User: What is the target, and where does the antibody Fv meet it?

Target sequence: NPTEVQMSQLVLPCHTNHRGELSIGQLLKWIDTTACLSAERHAGCPCVTASMDDIYFDHTISVGQVVNIKAKVNRAFNSSMEVGIQVVSEDLCSEKQWSVCKALATFVAHREL

Starting Fv: VH: QVQLQESGPGLVKPSETLSLTCTVSGFPVILSHWHWVRQAPGKGLEWLGVINHLGRTYYNTPFTSRLTISVDTSKNQFSLKLSSVTAADTAVYYCARDVRLALLHWGQGTLVTVSS VL: EIVLTQSPDFQSVTPKEKVTITCRASQSVDIFLHWYQQKPDQSPKLLIKHASTLESGIPSRFSGSGSGTDFTLTINSLEAEDAATYYCQQSSGLLPTFGQGTKLEIK

Computed backbone of the complex, before any changes:
């Protein structure tokens, strides 16, 4: 898929709450950034998030784990795109992986505002 | 089950600031986009603005200088402030949750009257 | 601003009849057109999303069609509880707008 974008981020203490778990706000910023890049690859211009949906967090993510985010355009319209997002965390030492969430976002091409 | 409830003063004096809070239960406020919509008595629905999952706001054009929408994640609430109100701002105010660009969950609405 | 014009403004209808309400957009909104029902002293209720998708829990007598600029809400076999005001709403960009509403009453 030519619109697919992948981002990997190591969770550091600065990304976490007082319990050493990745903050929801930080994860949402990474998700939004990855999804926006996928939409912009499709549109060829800047895009803005119009909706973000279907987010469930099944697992917490700790310092030292890696967050892998994949985003791709599932469906396109004249000036908007539906982007599917999948988030997986992994522990490099144990090589275990967990599905953290799936999300669905809609982006609007900015030049047509 | 997601529930939204508006709260705030029902009477506001002209030129003052209308302030409302929407309390959300059954869903984390940080995980959705949240809208305010109003309806003057006997009139249609008017969209006011939205706050997104990153705290960014977009306002309907006539309200850009007067409207502020904010979120309080610790209380699971989002709020509306409308400054310099007049009688034209008398309306039932609704909060609503965006799901895939449609407004799926609505509060019950609260009437705000602007009067001396 | 995308203006949504509904037709008719008002309709008095007999139970069990088919009712059609239209919504015309001043420019294309693709499929991002939604229909709401509002009964007196109640909040709006989402009926149809994305032009034609029936929201969970809404009776199958409601249906939606259209894309671009011309949209239709249809009630097959009207029931007494369907007396309400109906609004279309678009969300194709960053500034949603509502139609002016269509009031249905029972004859």

Reply: It is a HotDog domain of mouse acyl-coenzyme A thioesterase 11. The site spans a helix bearing Ile24, Leu28 and Asp32, a strand from Val48 to Asp53, and nearby residues including Phe77 and Thr106. Numbering is sequential along each chain, including VH and VL. All structures and binding effects here are computed predictions rather than measurements.

User: Assess whether VH G55A+D98E damages binding.

Reply: It doesn't; predicted binding improves, and this variant becomes the parent sequence. In CDR-H3, VH Asp98 sits near the like-charged target Asp53, while Glu98 brushes target Ala50, Ser51 and Asp53. The longer side chain may ease repulsion. VH position 55, in CDR-H2, makes no steady contact either way, but the two swaps' effects can't be separated.

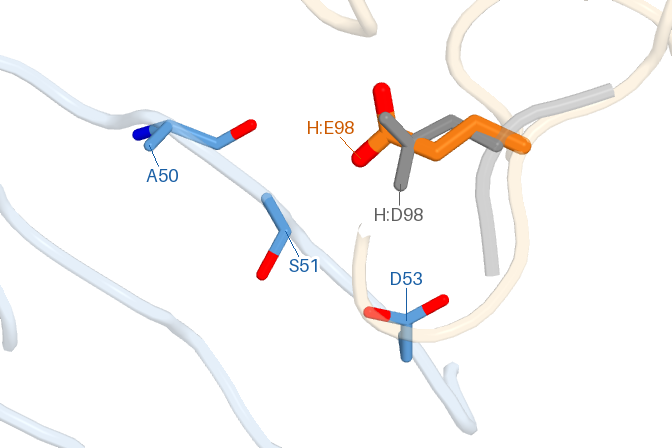
VH D98E beside target Ala50, Ser51 and Asp53, with the old side chain gray, the new orange and target residues blue. Each close-up shows one of several predicted models, with close polar atoms joined by dashes; some don't hold up in repeat predictions, and the text doesn't count them.

User: Can you tell me if VH R100Y makes this a weaker binder?

Reply: Yes, a far weaker one by prediction, so the parent sequence stays. VH Arg100, in CDR-H3, makes a backbone hydrogen bond to target Asp53, lies against Asp53 and Leu104, and forms a salt bridge with Asp54. The tyrosine variant can't be placed reliably, so a poor fit for its rigid ring is only a guess.

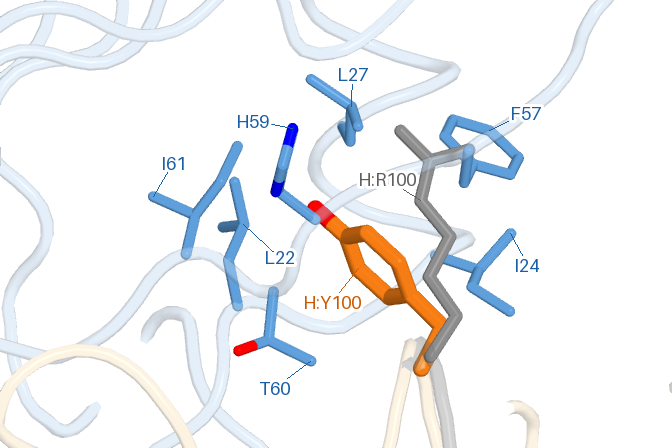
VH R100Y, with the old binder laid onto the new pose near target Ile24, Phe57 and His59.

User: Does VH L101H help or hurt?

Reply: Neither, in the predictions, and leucine stays. In CDR-H3, VH Leu101 rests on target Ala50, Ser51 and Thr106. Histidine still meets the latter two and hydrogen-bonds to both, which may offset the lost Ala50 contact.

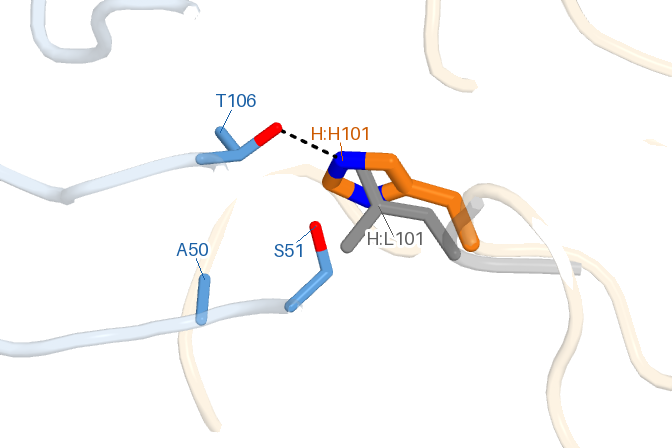
VH L101H beside target Ala50, Ser51 and Thr106.

User: Could VH H33F + VL F32H+P96N cost the binder some grip?

Reply: No, the modelled grip tightens slightly, and all three swaps carry forward. In CDR-H1, VH His33 touches only target Ser51, whereas Phe33 covers the strand from Thr49 to Met52. In CDR-L1, VL His32 keeps the old ring's contact with target Phe77 and adds a hydrogen bond to Ser80. VL position 96, in CDR-L3, has no steady contact before or after. No single swap can take the credit.

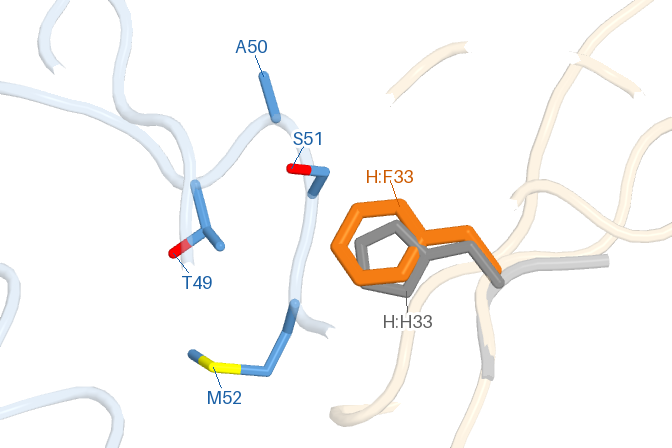
VH H33F beside target Thr49, Ala50, Ser51 and Met52.

User: Rank VH E98G against the parent sequence: which binds more strongly?

Reply: The variant is predicted to be slightly stronger and is kept. Of glutamate's light contacts with target Ala50, Ser51 and Asp53, glycine retains only the last, and VH Arg100 switches its salt bridge from target Glu82 to Asp54. Removing a negative charge near an acidic patch plausibly helps.

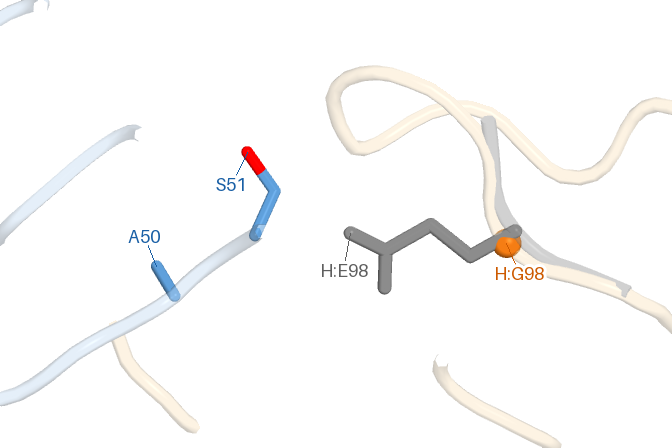
VH E98G beside target Ala50 and Ser51.

User: Is the VH R100N variant worth pursuing for binding?

Reply: Not for binding, which is predicted to be about unchanged, so arginine stays. Asparagine keeps the backbone hydrogen bond to target Asp53 but gives up the packing and the Asp54 salt bridge. That suggests the positive charge is dispensable.

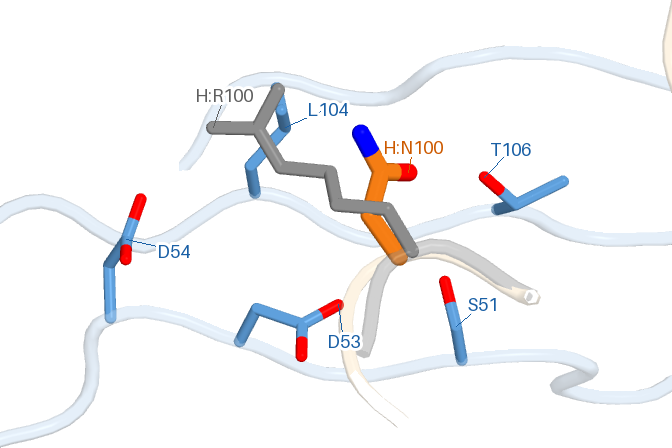
VH R100N beside target Asp53, Asp54 and Leu104.

User: Assess whether VH I30Y+H53W+L101D damages binding.

Reply: It does; predicted binding suffers greatly, and the variant is dropped. In the parent sequence, VH Ile30 of CDR-H1 lies on target Ile24 and Leu28. VH His53 of CDR-H2 meets target Leu28, Thr49 and Met52 and hydrogen-bonds to Asp32. Larger rings might crowd the helix, and aspartate would put a charge where VH Leu101 packs, but without a dependable pose the cause stays open.

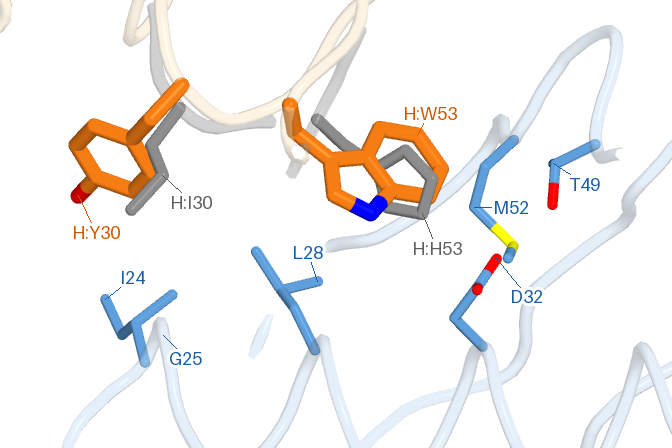
VH H53W and I30Y beside target Ile24, Leu28, Asp32 and Met52.

User: I wonder whether the VL H32F swap weakens the binder.

Reply: It is predicted to be about equivalent, and histidine stays. Restoring phenylalanine keeps the contact with target Phe77 and loses the hydrogen bond to Ser80, while several contacts shift elsewhere. Either ring seems to serve against this aromatic partner.

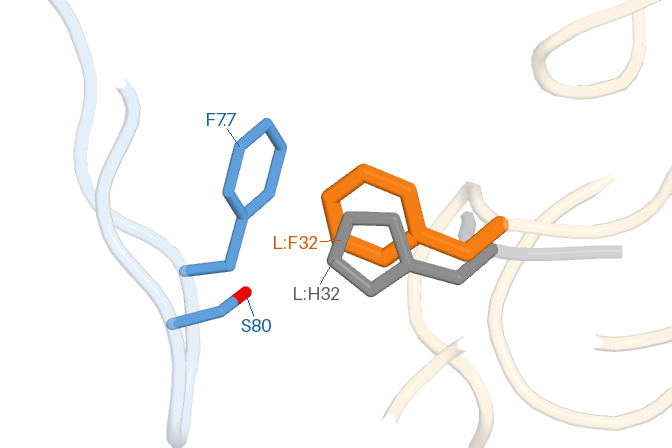
VL H32F beside target Phe77 and Ser80.

User: Does VL S92A help or hurt?

Reply: Neither, as modelled, so it isn't kept. Serine and alanine at this CDR-L3 position both just graze target Val108, so the hydroxyl appears to contribute little.

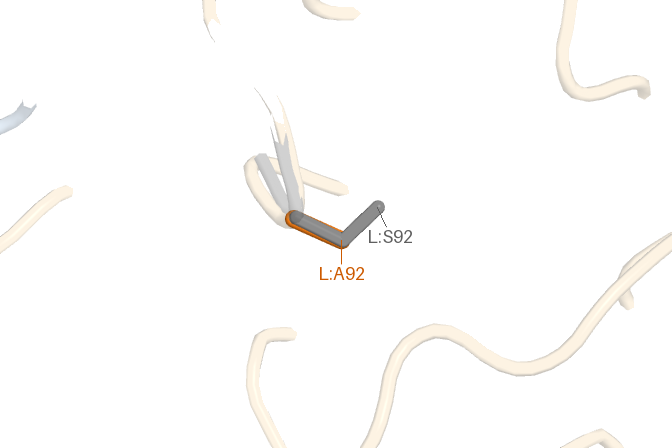
VL S92A, with no target residue close enough to be drawn.

User: Could VH R100I cost some grip on the target?

Reply: Yes, the predicted grip loosens slightly, and arginine remains. Isoleucine preserves the backbone hydrogen bond to target Asp53 and the packing against Asp53 and Leu104, but loses the Asp54 salt bridge. Since asparagine loses it without penalty, a branched, nonpolar side chain may simply suit this acidic patch less well.

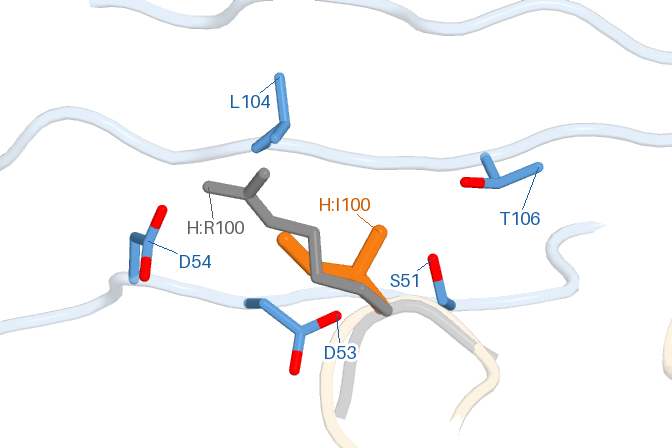
VH R100I beside target Asp53, Asp54 and Leu104.

User: Which binds more strongly, VH N52D or the parent sequence?

Reply: The variant appears slightly stronger in the predictions and becomes the parent sequence. Neither residue at this CDR-H2 position contacts the target steadily. However, VH Arg56 gains a salt bridge with target Asp32 and a hydrogen bond to Thr49, while VH His53 loses its contact with that threonine. The effect looks indirect, perhaps because the aspartate helps orient the arginine.

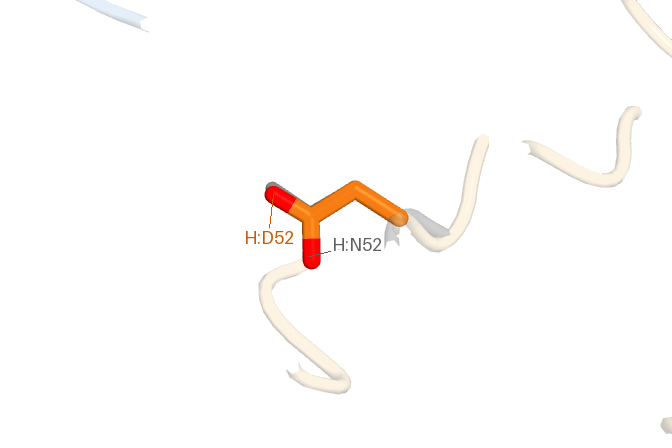
VH N52D, with no target residue near enough to be drawn.

User: Is VH I30K+Y58L worth pursuing for binding?

Reply: No, it is expected to bind far worse and is set aside. VH Lys30 still reaches target Ile24 but loses Leu28. In CDR-H2, VH Tyr58 rests on target Val48, which leucine only skims. VH Leu31 also leaves target Ile55 and Phe57, and VH His53 loses its hydrogen bond to target Asp32. Poorer hydrophobic packing is a likely cause, though either swap could be responsible.

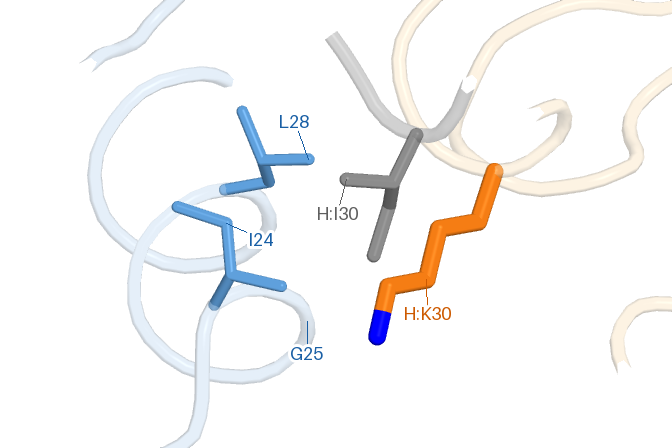
VH I30K beside target Ile24, Gly25 and Leu28.

User: Assess whether VH F33N+A55G + VL H32F damages binding.

Reply: It doesn't; predicted binding is about stable, and the parent sequence stands. VH Asn33 trades broad packing along the strand for a hydrogen bond to the backbone of target Ala50, which may compensate. VL Phe32 keeps target Phe77 but loses the Ser80 bond, as it does alone, and VH position 55 still lacks a steady contact.

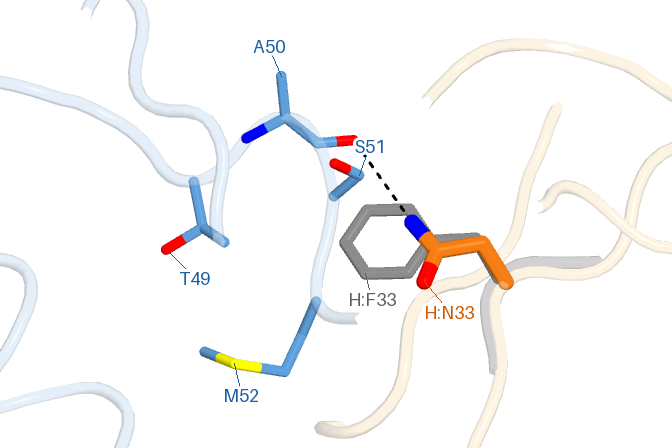
VH F33N beside target Thr49, Ala50, Ser51 and Met52.

User: Might the VH V99K swap make this a weaker binder?

Reply: Not weaker, just equivalent in the predictions, so valine stays. In CDR-H3, VH Val99 hardly reaches target Asp53, while lysine forms a salt bridge with Asp54. Such a pair may gain little because both charges already interact well with water.

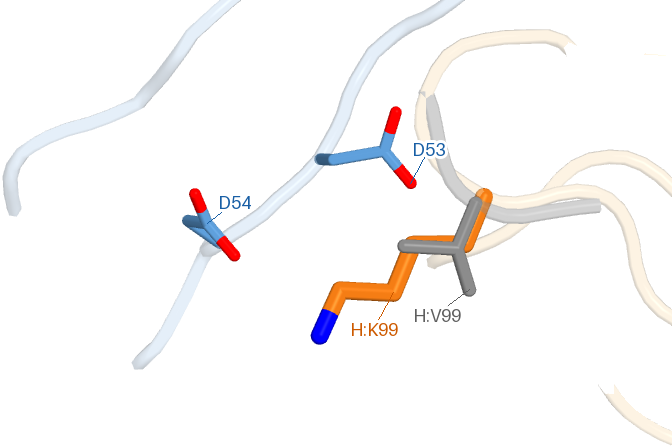
VH V99K beside target Asp53 and Asp54.

User: Does VH I30Q+R56N+L101Y help or hurt?

Reply: It hurts predicted binding badly, and none of it is kept. VH Gln30 retains target Ile24 but loses Leu28. VH Asn56 gives up arginine's bonds to target Asp32 and Thr49. VH Tyr101 touches target Ala50 and Thr106 but no longer Ser51. Each swap removes something, so the blame can't be assigned.

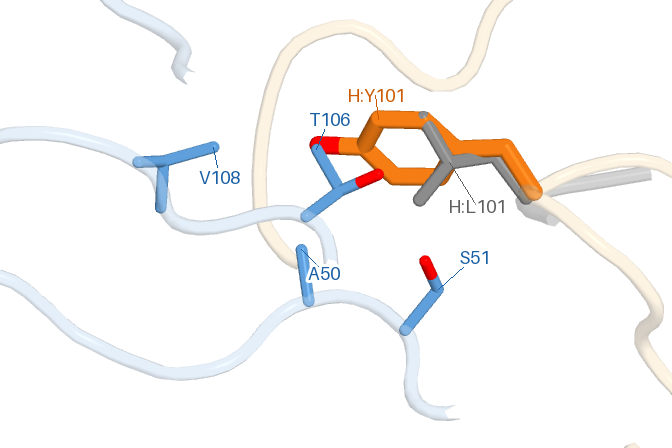
VH L101Y beside target Ala50, Ser51, Thr106 and Val108.

User: Could VH L101F alone cost the binder some grip?

Reply: Yes, the computed grip loosens sharply, so leucine remains. Like tyrosine, phenylalanine keeps target Ala50 and Thr106 and loses Ser51. Other packing goes too: VH Leu31 on target Phe57, VH Arg100 on target Leu104, and VL Asp30 on target Phe77, despite new hydrogen bonds to target Ser79. As histidine is tolerated, the larger ring may be too bulky and shift the interface.

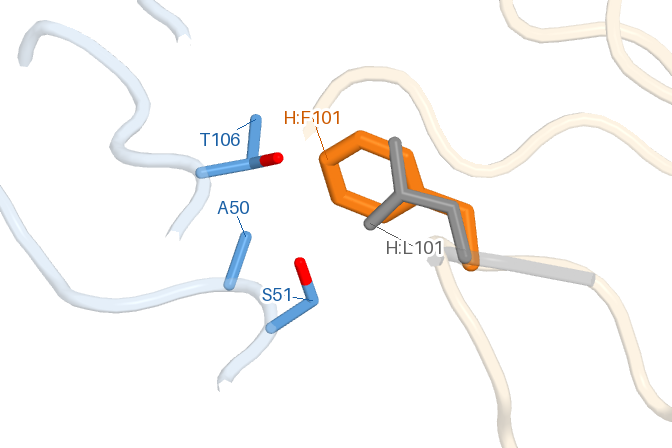
VH L101F beside target Ala50, Ser51 and Thr106.

User: Rank VH F33H+L101G against the parent sequence.

Reply: The parent sequence is predicted to bind far more strongly and is retained. VH His33 keeps only target Ser51 from phenylalanine's stretch of strand, and VH Gly101 merely brushes that serine, losing target Ala50 and Thr106. VH Arg100 also loses its backbone hydrogen bond to target Asp53. Together the swaps probably leave the strand too thinly covered.

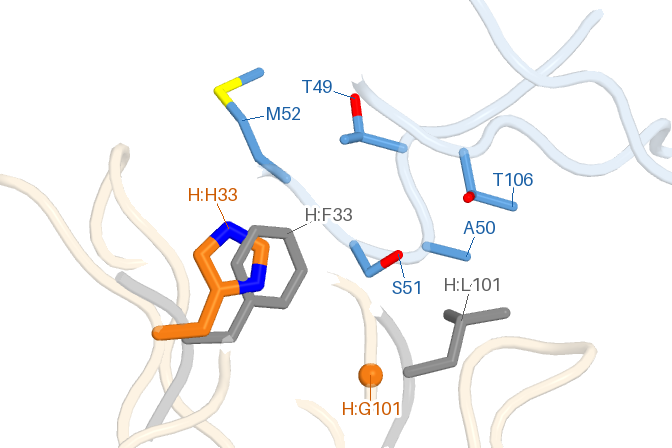
VH F33H and L101G beside target Thr49, Ala50, Ser51, Met52 and Thr106.

User: Which design comes out best overall?

Reply: The one carrying VH H33F+N52D+G55A+D98G + VL F32H+P96N. It is predicted to bind far better than the start, with a confidently modelled interface.

Final Fv: VH: QVQLQESGPGLVKPSETLSLTCTVSGFPVILSFWHWVRQAPGKGLEWLGVIDHLARTYYNTPFTSRLTISVDTSKNQFSLKLSSVTAADTAVYYCARGVRLALLHWGQGTLVTVSS VL: EIVLTQSPDFQSVTPKEKVTITCRASQSVDIHLHWYQQKPDQSPKLLIKHASTLESGIPSRFSGSGSGTDFTLTINSLEAEDAATYYCQQSSGLLNTFGQGTKLEIK

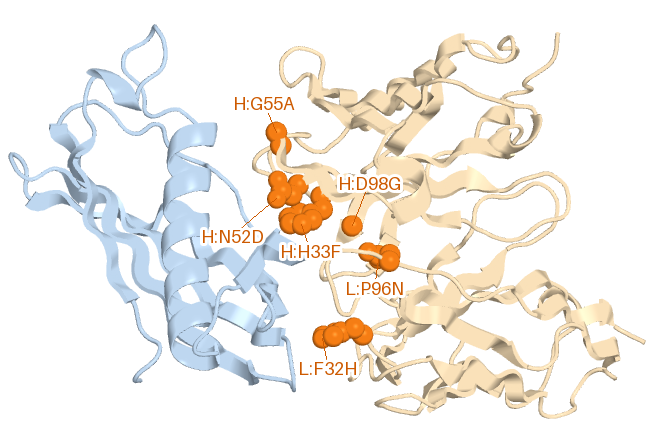
The final complex, with the target pale blue, the binder pale orange and side chains that differ from the start as orange spheres.

User: What does this target want from a binder?

Reply: On the strands, the predictions favor a medium-sized side chain at VH 101, leucine or histidine, against target Ser51 and Thr106. VH Phe33 covers target Thr49 to Met52, though a variant with a hydrogen-bonding asparagine does about as well.

On the helix, the favored design sets hydrophobic VH Ile30, Leu31 and Leu54 around target Leu28, while VH His53 and Arg56 engage target Asp32, the arginine apparently helped by VH Asp52. Near target Asp53 and Asp54, the predictions prefer glycine to an acid at VH 98, and polar arginine or asparagine at VH 100. Target Phe77 accepts histidine or phenylalanine at VL 32.

They argue most clearly against phenylalanine at VH 101 and tyrosine at VH 100, and mildly against isoleucine at VH 100. Replacing VH Ile30, or putting aspartate, tyrosine or glycine at VH 101, also looks risky, though that evidence comes only from combined swaps.